# Shaping a nanobody against a bacterial VOC domain-containing protein

Target sequence: MTNRKYEYVASCNGHFEIALRVENFQEVDKTYQKLIDFGATSILEPTTEPWGQRTCYISDPEGNLVEIGSFNKD

Starting nanobody: QVQLVESGGALVQPGGSLRLSCAASGFRFILGIVRWYRQAPGKEREWVAGMTAVSGSISYEDSVKGRFTISRDDARNTVYLQMNSLKPEDTAVYYCNVPFRTDYWGQGTQVTVSS

Modelled complex:
Amino acid sequence: MTNRKYEYVASCNGHFEIALRVENFQEVDKTYQKLIDFGATSILEPTTEPWGQRTCYISDPEGNLVEIGSFNKD
Amino acid sequence: QVQLVESGGALVQPGGSLRLSCAASGFRFILGIVRWYRQAPGKEREWVAGMTAVSGSISYEDSVKGRFTISRDDARNTVYLQMNSLKPEDTAVYYCNVPFRTDYWGQGTQVTVSS
């Protein structure tokens, strides 16, 4: 039923901002590491926020911002 | 480097309203998470509200839900906390916080709710 989804995209001076909602905390961390391994730059390492969301931020080699997050612990 | 400056704290009567501002330099709020915290005398700092950059997700601590509103003005690179229906228990120093590579904190702004 539940999909991986997406994503808010806003263009800003020729760059994209993308929000990825992934299935759970583990997928936040795995997706982060995968993107880093493919050459993305870390902006914020995966962190569990006070409101229960796990988030991270990366910049791809072209400078696009990617927010990856999930509210689901499991 | 990253600097955060809070303003807008004041003495107000119960039931009153205030709008706090957090202006940033060396960081664009469109790049990451921003949080508001507060610390009452003799208590530990507690989280109040947070906002994500891209999705714009907003969350509040239960005791302020419905009374406080976080918002962002990207052109001014400023985040706001609109505080309505203020109660004496909202009395605290309010801090803006950005976890960009490391935690950055402003100096705080004092809010006092008293008759």

The site on this VOC domain-containing protein is mostly β-strand, mixing hydrophobic side chains with glutamates, beside a loop carrying Pro50 and Trp51. The nanobody's CDR2 hydrogen-bonds to target Tyr57 and Glu67, its Arg35 pairs with target Glu49, and CDR3 rests on target Ile43 and Leu44.

All structures and outcomes here are computed rather than measured. Numbering is sequential along each chain, with no antibody scheme. Each mutant is built on and compared with the baseline, the best design so far.

## Mutant 1

With Ile30Ser/Ser57Tyr, predicted binding is far stronger, and this becomes the baseline. Binder Ser57 only grazes target Arg21, whereas the tyrosine lies against target Trp51 and Phe71. Position 30 stays peripheral, so the new aromatic packing is the likelier cause, although the swaps are not tested separately.

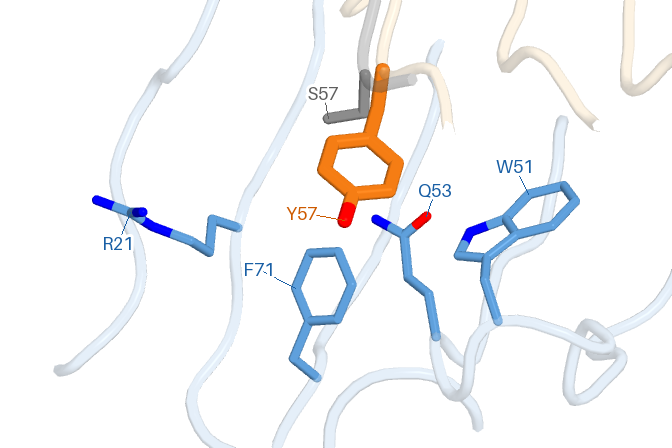
Ser57Tyr, old side chain gray and new orange, with target Arg21, Trp51, Gln53 and Phe71 in blue. Only one of the repeated predictions is pictured each time, with dashes for its possible hydrogen bonds; the discussion ignores those that don't recur across predictions.

## Mutant 2

Leu31Ile/Thr52Val/Arg101Lys ranks lower. Binder Ile31 settles against target Leu65, and Val52 against target Trp51 and Glu67, while position 101 loses a faint contact. Placing a nonpolar group beside a carboxylate may carry a cost, but the contacts offer no clear explanation.

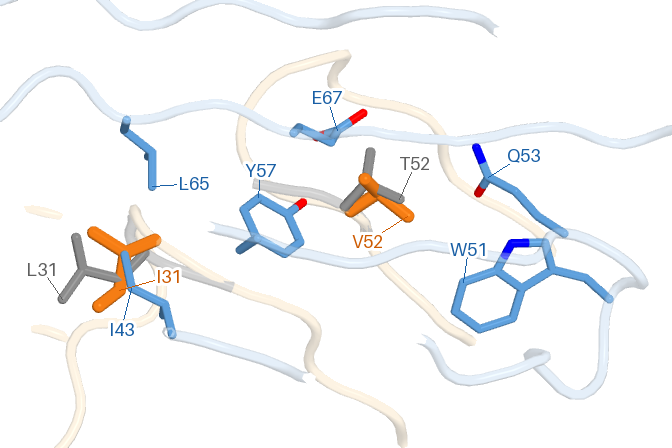
Thr52Val and Leu31Ile with target Trp51, Leu65 and Glu67.

## Mutant 3

The modelled interface deteriorates sharply with Arg35Gly/Val54Ile/Tyr57Leu. Binder Ile54 and Leu57 keep most of their predecessors' partners, but Gly35 cannot form the salt bridge to target Glu49. That loss is a plausible contributor.

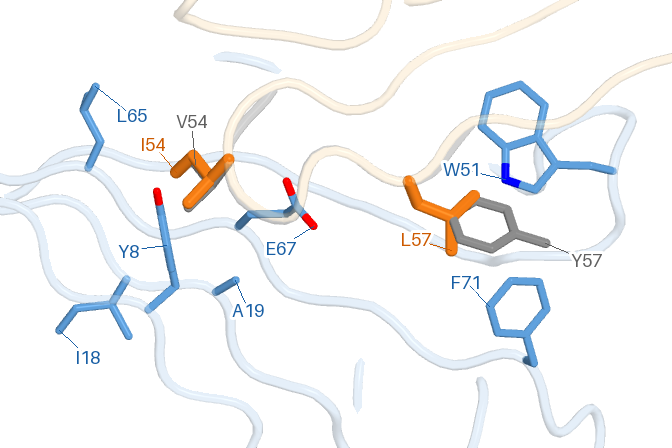
Val54Ile and Tyr57Leu with target Ile18, Trp51, Leu65 and Phe71.

## Mutant 4

Gly50Asp/Ser55Asn ranks far lower, and the nanobody cannot be placed reliably. In the baseline, binder Gly50 lies near target Trp51 and binder Ser55 hydrogen-bonds to target Glu67. A larger side chain could disrupt either spot.

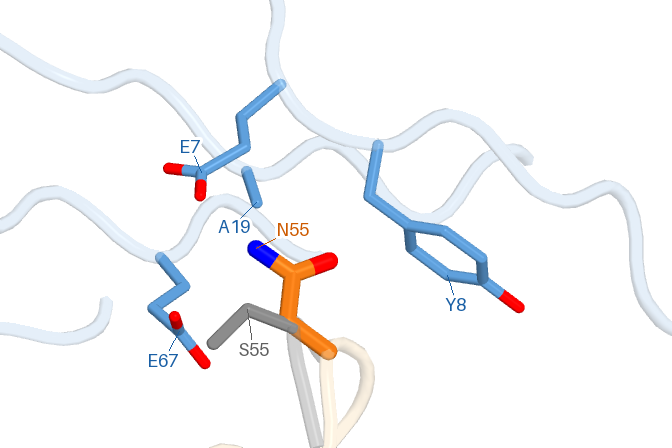
Ser55Asn laid onto the earlier design's pose, with target Glu7, Tyr8, Ala19 and Glu67.

## Mutant 5

Ile33Val/Gly50His/Tyr57Asn is predicted to bind far worse, again without a trustworthy arrangement. All three original residues border target Trp51, so disturbed packing around that ring is a reasonable guess.

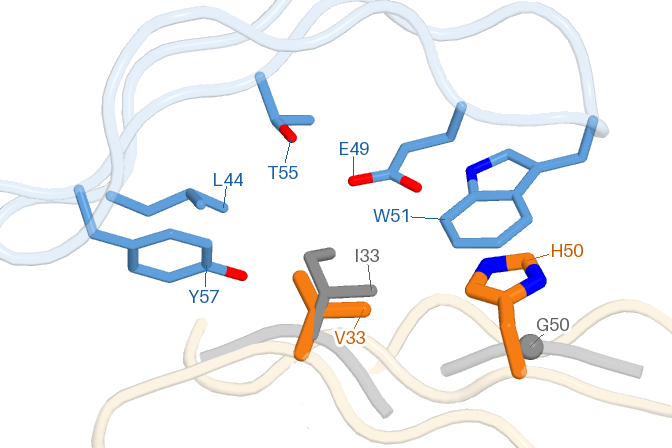
Ile33Val and Gly50His with target Leu44, Glu49, Trp51 and Tyr57.

## Mutant 6

Gly32Ala/Phe100Tyr ranks higher, and both swaps are carried forward. Binder Tyr100 covers target Ile43 as the phenylalanine does, and Ala32 has no consistent partner. Binder Ile33 trades target Leu44 for Thr55. These small shifts do not account for the gain.

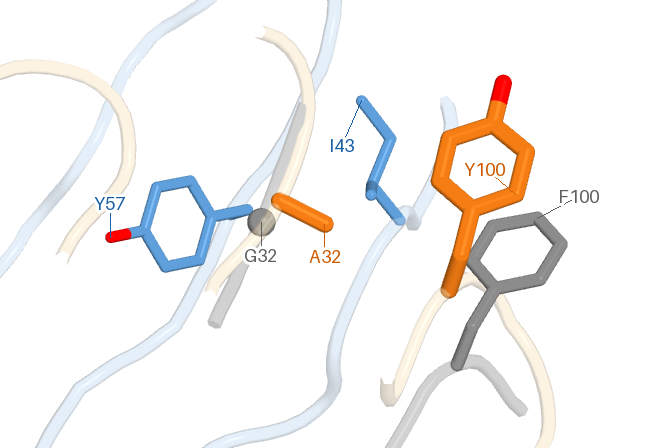
Phe100Tyr and Gly32Ala with target Ile43 and Tyr57.

## Mutant 7

The modelled interface improves with Phe29Val/Ile33Pro/Arg101Leu, making it the new baseline. Binder Pro33 keeps target Tyr57 and picks up Leu44, giving up Glu49, Trp51 and Thr55, while binder Thr52 now meets that tryptophan. Position 29 remains outside the interface, and 101 keeps its backbone hydrogen bond to target Ile43. Proline may stiffen CDR1 usefully, though its effect is not isolated.

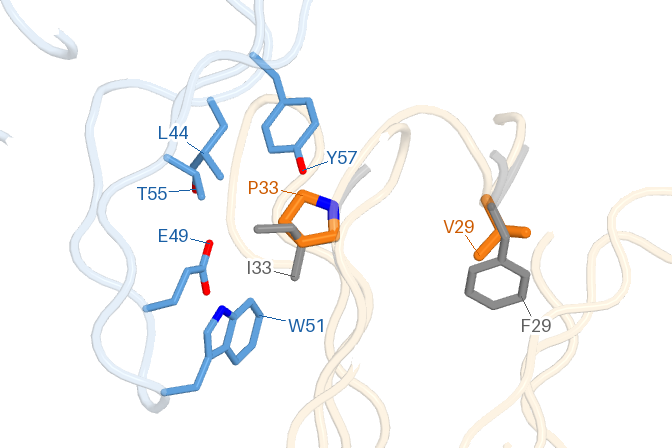
Ile33Pro and Phe29Val with target Leu44, Glu49, Trp51 and Tyr57.

## Mutant 8

For Arg35Met/Val54Leu/Tyr57Asp, predicted binding is much weaker. Binder Met35 reaches target Pro50 and Trp51 but forfeits the Glu49 salt bridge, and binder Leu54 loses target Tyr8 and Ala19. Binder Asp57 leaves target Trp51 for a salt bridge with Arg21 and a hydrogen bond to Gln53, apparently too little compensation.

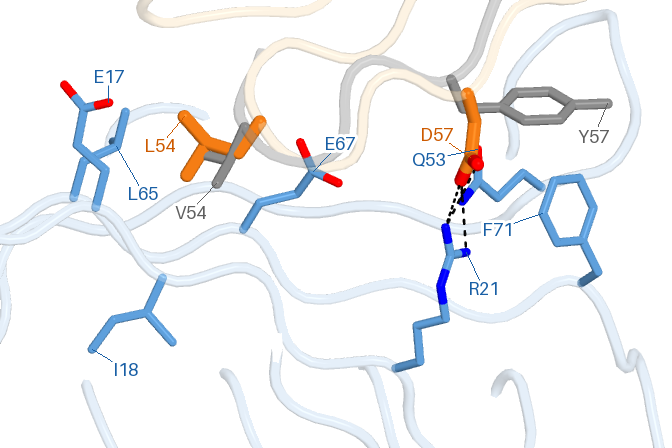
Val54Leu and Tyr57Asp with target Ile18, Arg21, Gln53 and Phe71.

## Mutant 9

Ser55Gly/Leu101Ile is predicted to bind worse. Both positions keep their backbone hydrogen bonds, but glycine lacks the hydroxyl that serine offers target Glu67. This suggests that the side-chain bond matters in its own right.

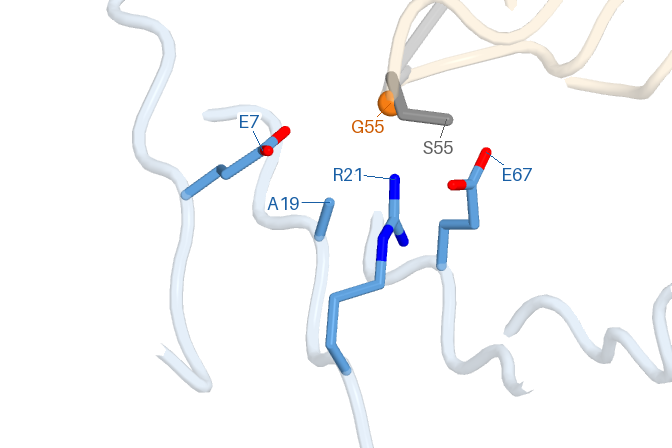
Ser55Gly with target Glu7, Ala19, Arg21 and Glu67.

## Mutant 10

Arg35Leu/Tyr57Val/Tyr100Phe ranks lower. Nonpolar contact replaces the salt bridge to target Glu49, and binder Val57 no longer reaches target Trp51. Binder Phe100 shifts from target Ile43 to Leu44, and the neighbouring backbone bond to Ile43 disappears. Any of these could contribute.

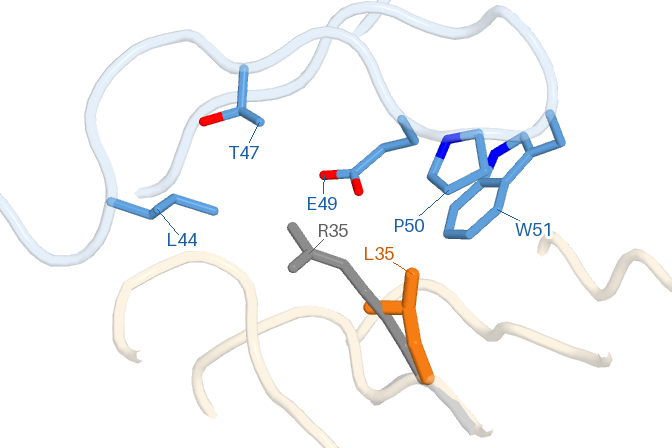
Arg35Leu with target Glu49, Pro50 and Trp51.

## Mutant 11

With Ser59Gly/Pro99Leu, the modelled interface deteriorates. Binder position 59 loses most of its contact with target Trp51, while 99 still meets target Leu44. Both swaps also free the backbone, which may make the loops costlier to order.

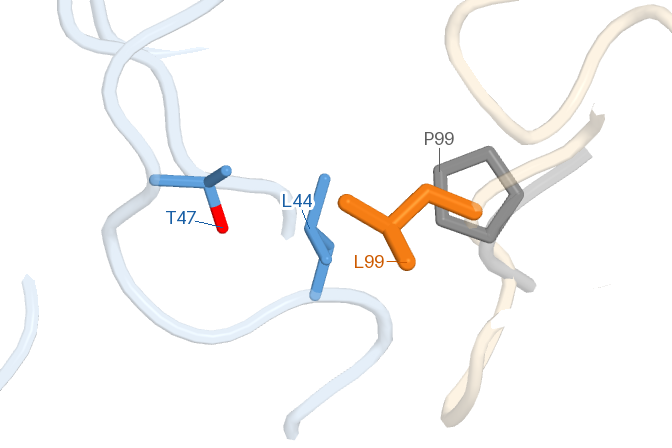
Pro99Leu with target Leu44 and Thr47.

## Mutant 12

Leu31Lys/Tyr57Phe/Leu101Gln ranks about the same and is not kept. Binder Phe57 retains target Trp51 and Phe71, so the tyrosine hydroxyl looks dispensable. Binder Lys31 adds a hydrogen bond to the backbone of target Gly63, and Gln101 preserves the main-chain bond to target Ile43.

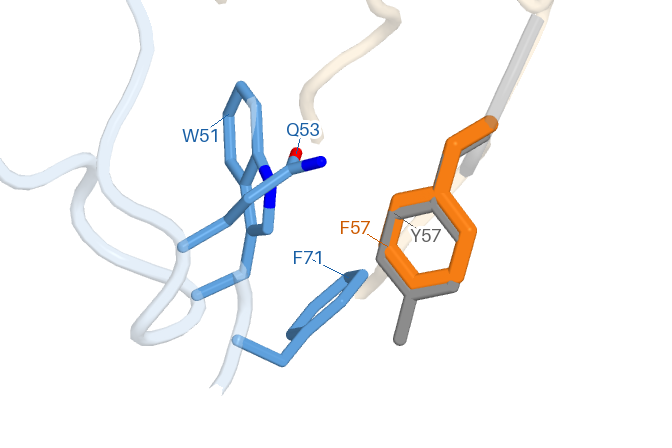
Tyr57Phe with target Trp51, Gln53 and Phe71.

## Mutant 13

Leu31Tyr/Tyr57Gln leaves predicted binding essentially unchanged, so the baseline stands. Binder Tyr31 only skims the surface, and Gln57 keeps target Phe71 but loses Trp51. Binder Arg35 gains contact with that tryptophan, perhaps compensating. In this combination, a ring at 57 appears optional.

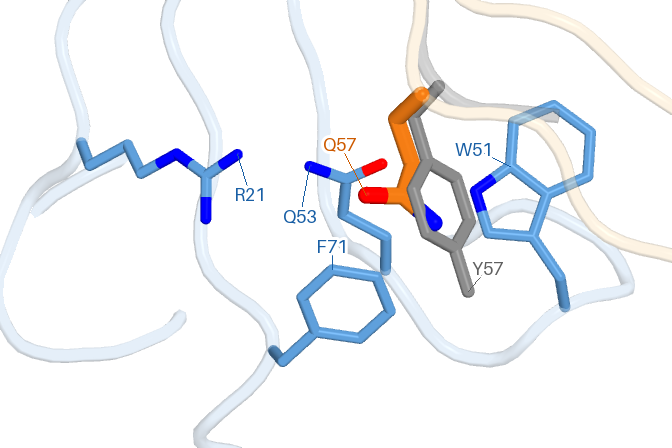
Tyr57Gln with target Arg21, Trp51, Gln53 and Phe71.

## Mutant 14

Gly50Lys/Leu101Phe ranks far lower and yields no dependable placement. Aspartate, histidine and lysine at binder position 50 all accompany this result, which points to a lack of room beside target Trp51, although each comes with other swaps.

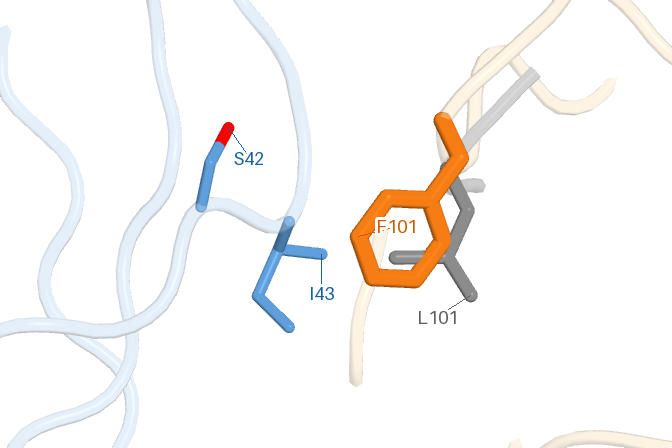
Leu101Phe with target Ser42 and Ile43.

## Mutant 15

Predicted binding is far weaker for Ala53Val/Pro99Phe. Binder Val53 keeps alanine's contacts, but Phe99 only brushes target Leu44, where proline sits snugly. Binder Pro33 also loses that leucine, and positions 100 and 101 lose their hold on target Ile43. A rearranged CDR3 seems the likelier cause.

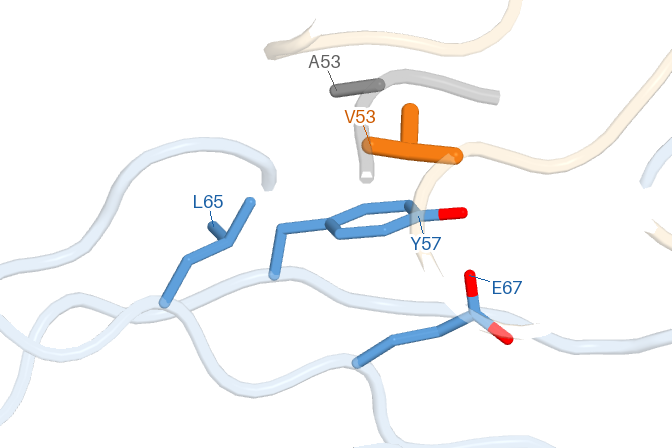
Ala53Val with target Tyr57, Leu65 and Glu67.

## Mutant 16

The modelled interface deteriorates greatly with Leu31Phe/Ala53Glu/Ser55Asp. Position 31 stays marginal, while binder Glu53 approaches target Glu17 and binder Asp55 approaches target Glu67, losing serine's side-chain bond. Repulsion between carboxylates probably outweighs the aspartate's new salt bridge to target Arg21.

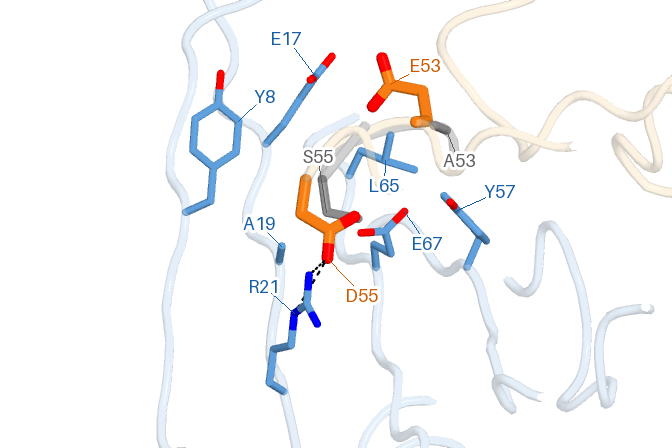
Ser55Asp and Ala53Glu with target Glu17, Arg21 and Glu67.

## Mutant 17

Leu31Ile/Pro99Trp/Tyr100Val is predicted to bind worse. Positions 31 and 99 keep their partners, but the short Val100 scarcely reaches target Ile43. Losing that aromatic cover, or proline's rigidity, may explain the drop.

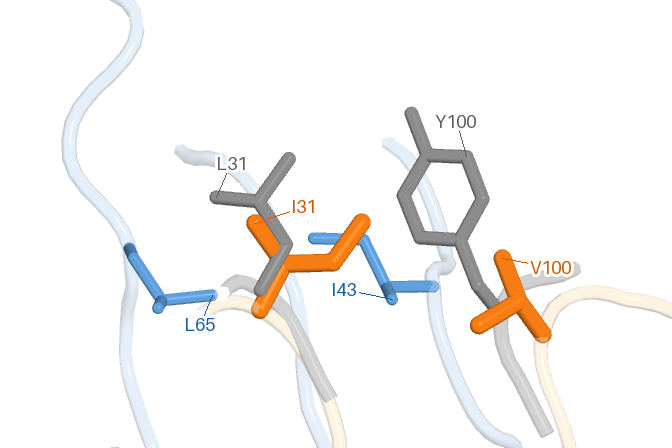
Leu31Ile and Tyr100Val with target Ile43 and Leu65.

## Mutant 18

Ala53Thr/Ser55Lys ranks far lower. Binder Thr53 still touches target Tyr57, and Lys55 lies against target Glu7 and Val9, but both positions lose their hydrogen bonds to the target. Even beside glutamates, a positive charge seems no substitute for a close fit.

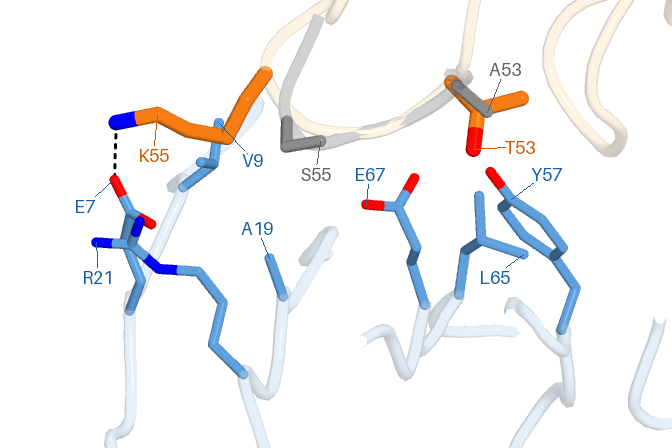
Ala53Thr and Ser55Lys with target Glu7, Val9, Tyr57 and Glu67.

## What this target wants

The best design is mutant 7, which carries Phe29Val/Ile30Ser/Gly32Ala/Ile33Pro/Ser57Tyr/Phe100Tyr/Arg101Leu. It ranks far above the start, with a confidently modelled interface.

Final sequence: QVQLVESGGALVQPGGSLRLSCAASGFRVSLAPVRWYRQAPGKEREWVAGMTAVSGYISYEDSVKGRFTISRDDARNTVYLQMNSLKPEDTAVYYCNVPYLTDYWGQGTQVTVSS

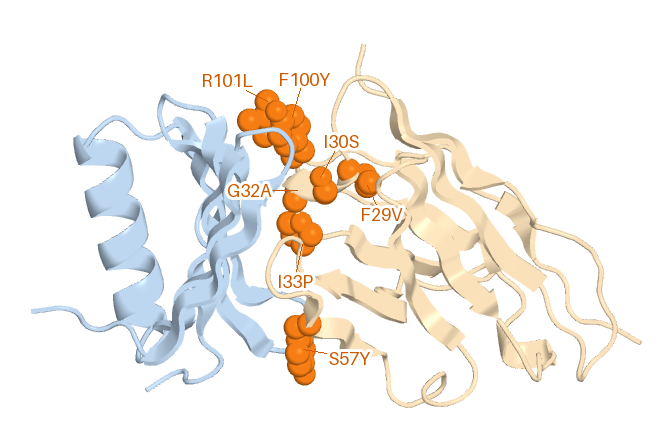
The final complex, target pale blue and binder pale orange, with side chains that differ from the start as orange spheres.

Because the swaps come in groups, individual preferences are inferences. The predictions favor a compact CDR2: binder Ala53 bonding through its backbone to target Tyr57 and Glu67, Val54 nestled among target Tyr8, Ile18, Ala19 and Leu65, and Ser55 offering a hydroxyl to target Glu67.

Around target Trp51, they favor binder Gly50, packing from Trp47, Thr52 and Ser59, and a residue at 57 that reaches target Phe71, such as tyrosine or phenylalanine. Binder Arg35 supplies the countercharge for target Glu49. Prolines at binder 33 and 99 suit target Leu44, while target Ile43 takes an aromatic ring from position 100 and a backbone bond from 101, whose side chain appears less critical.

The predictions disfavor enlarging binder position 50, adding bulk or charge at 53 and 55, replacing Pro99, and giving up the Arg35 salt bridge.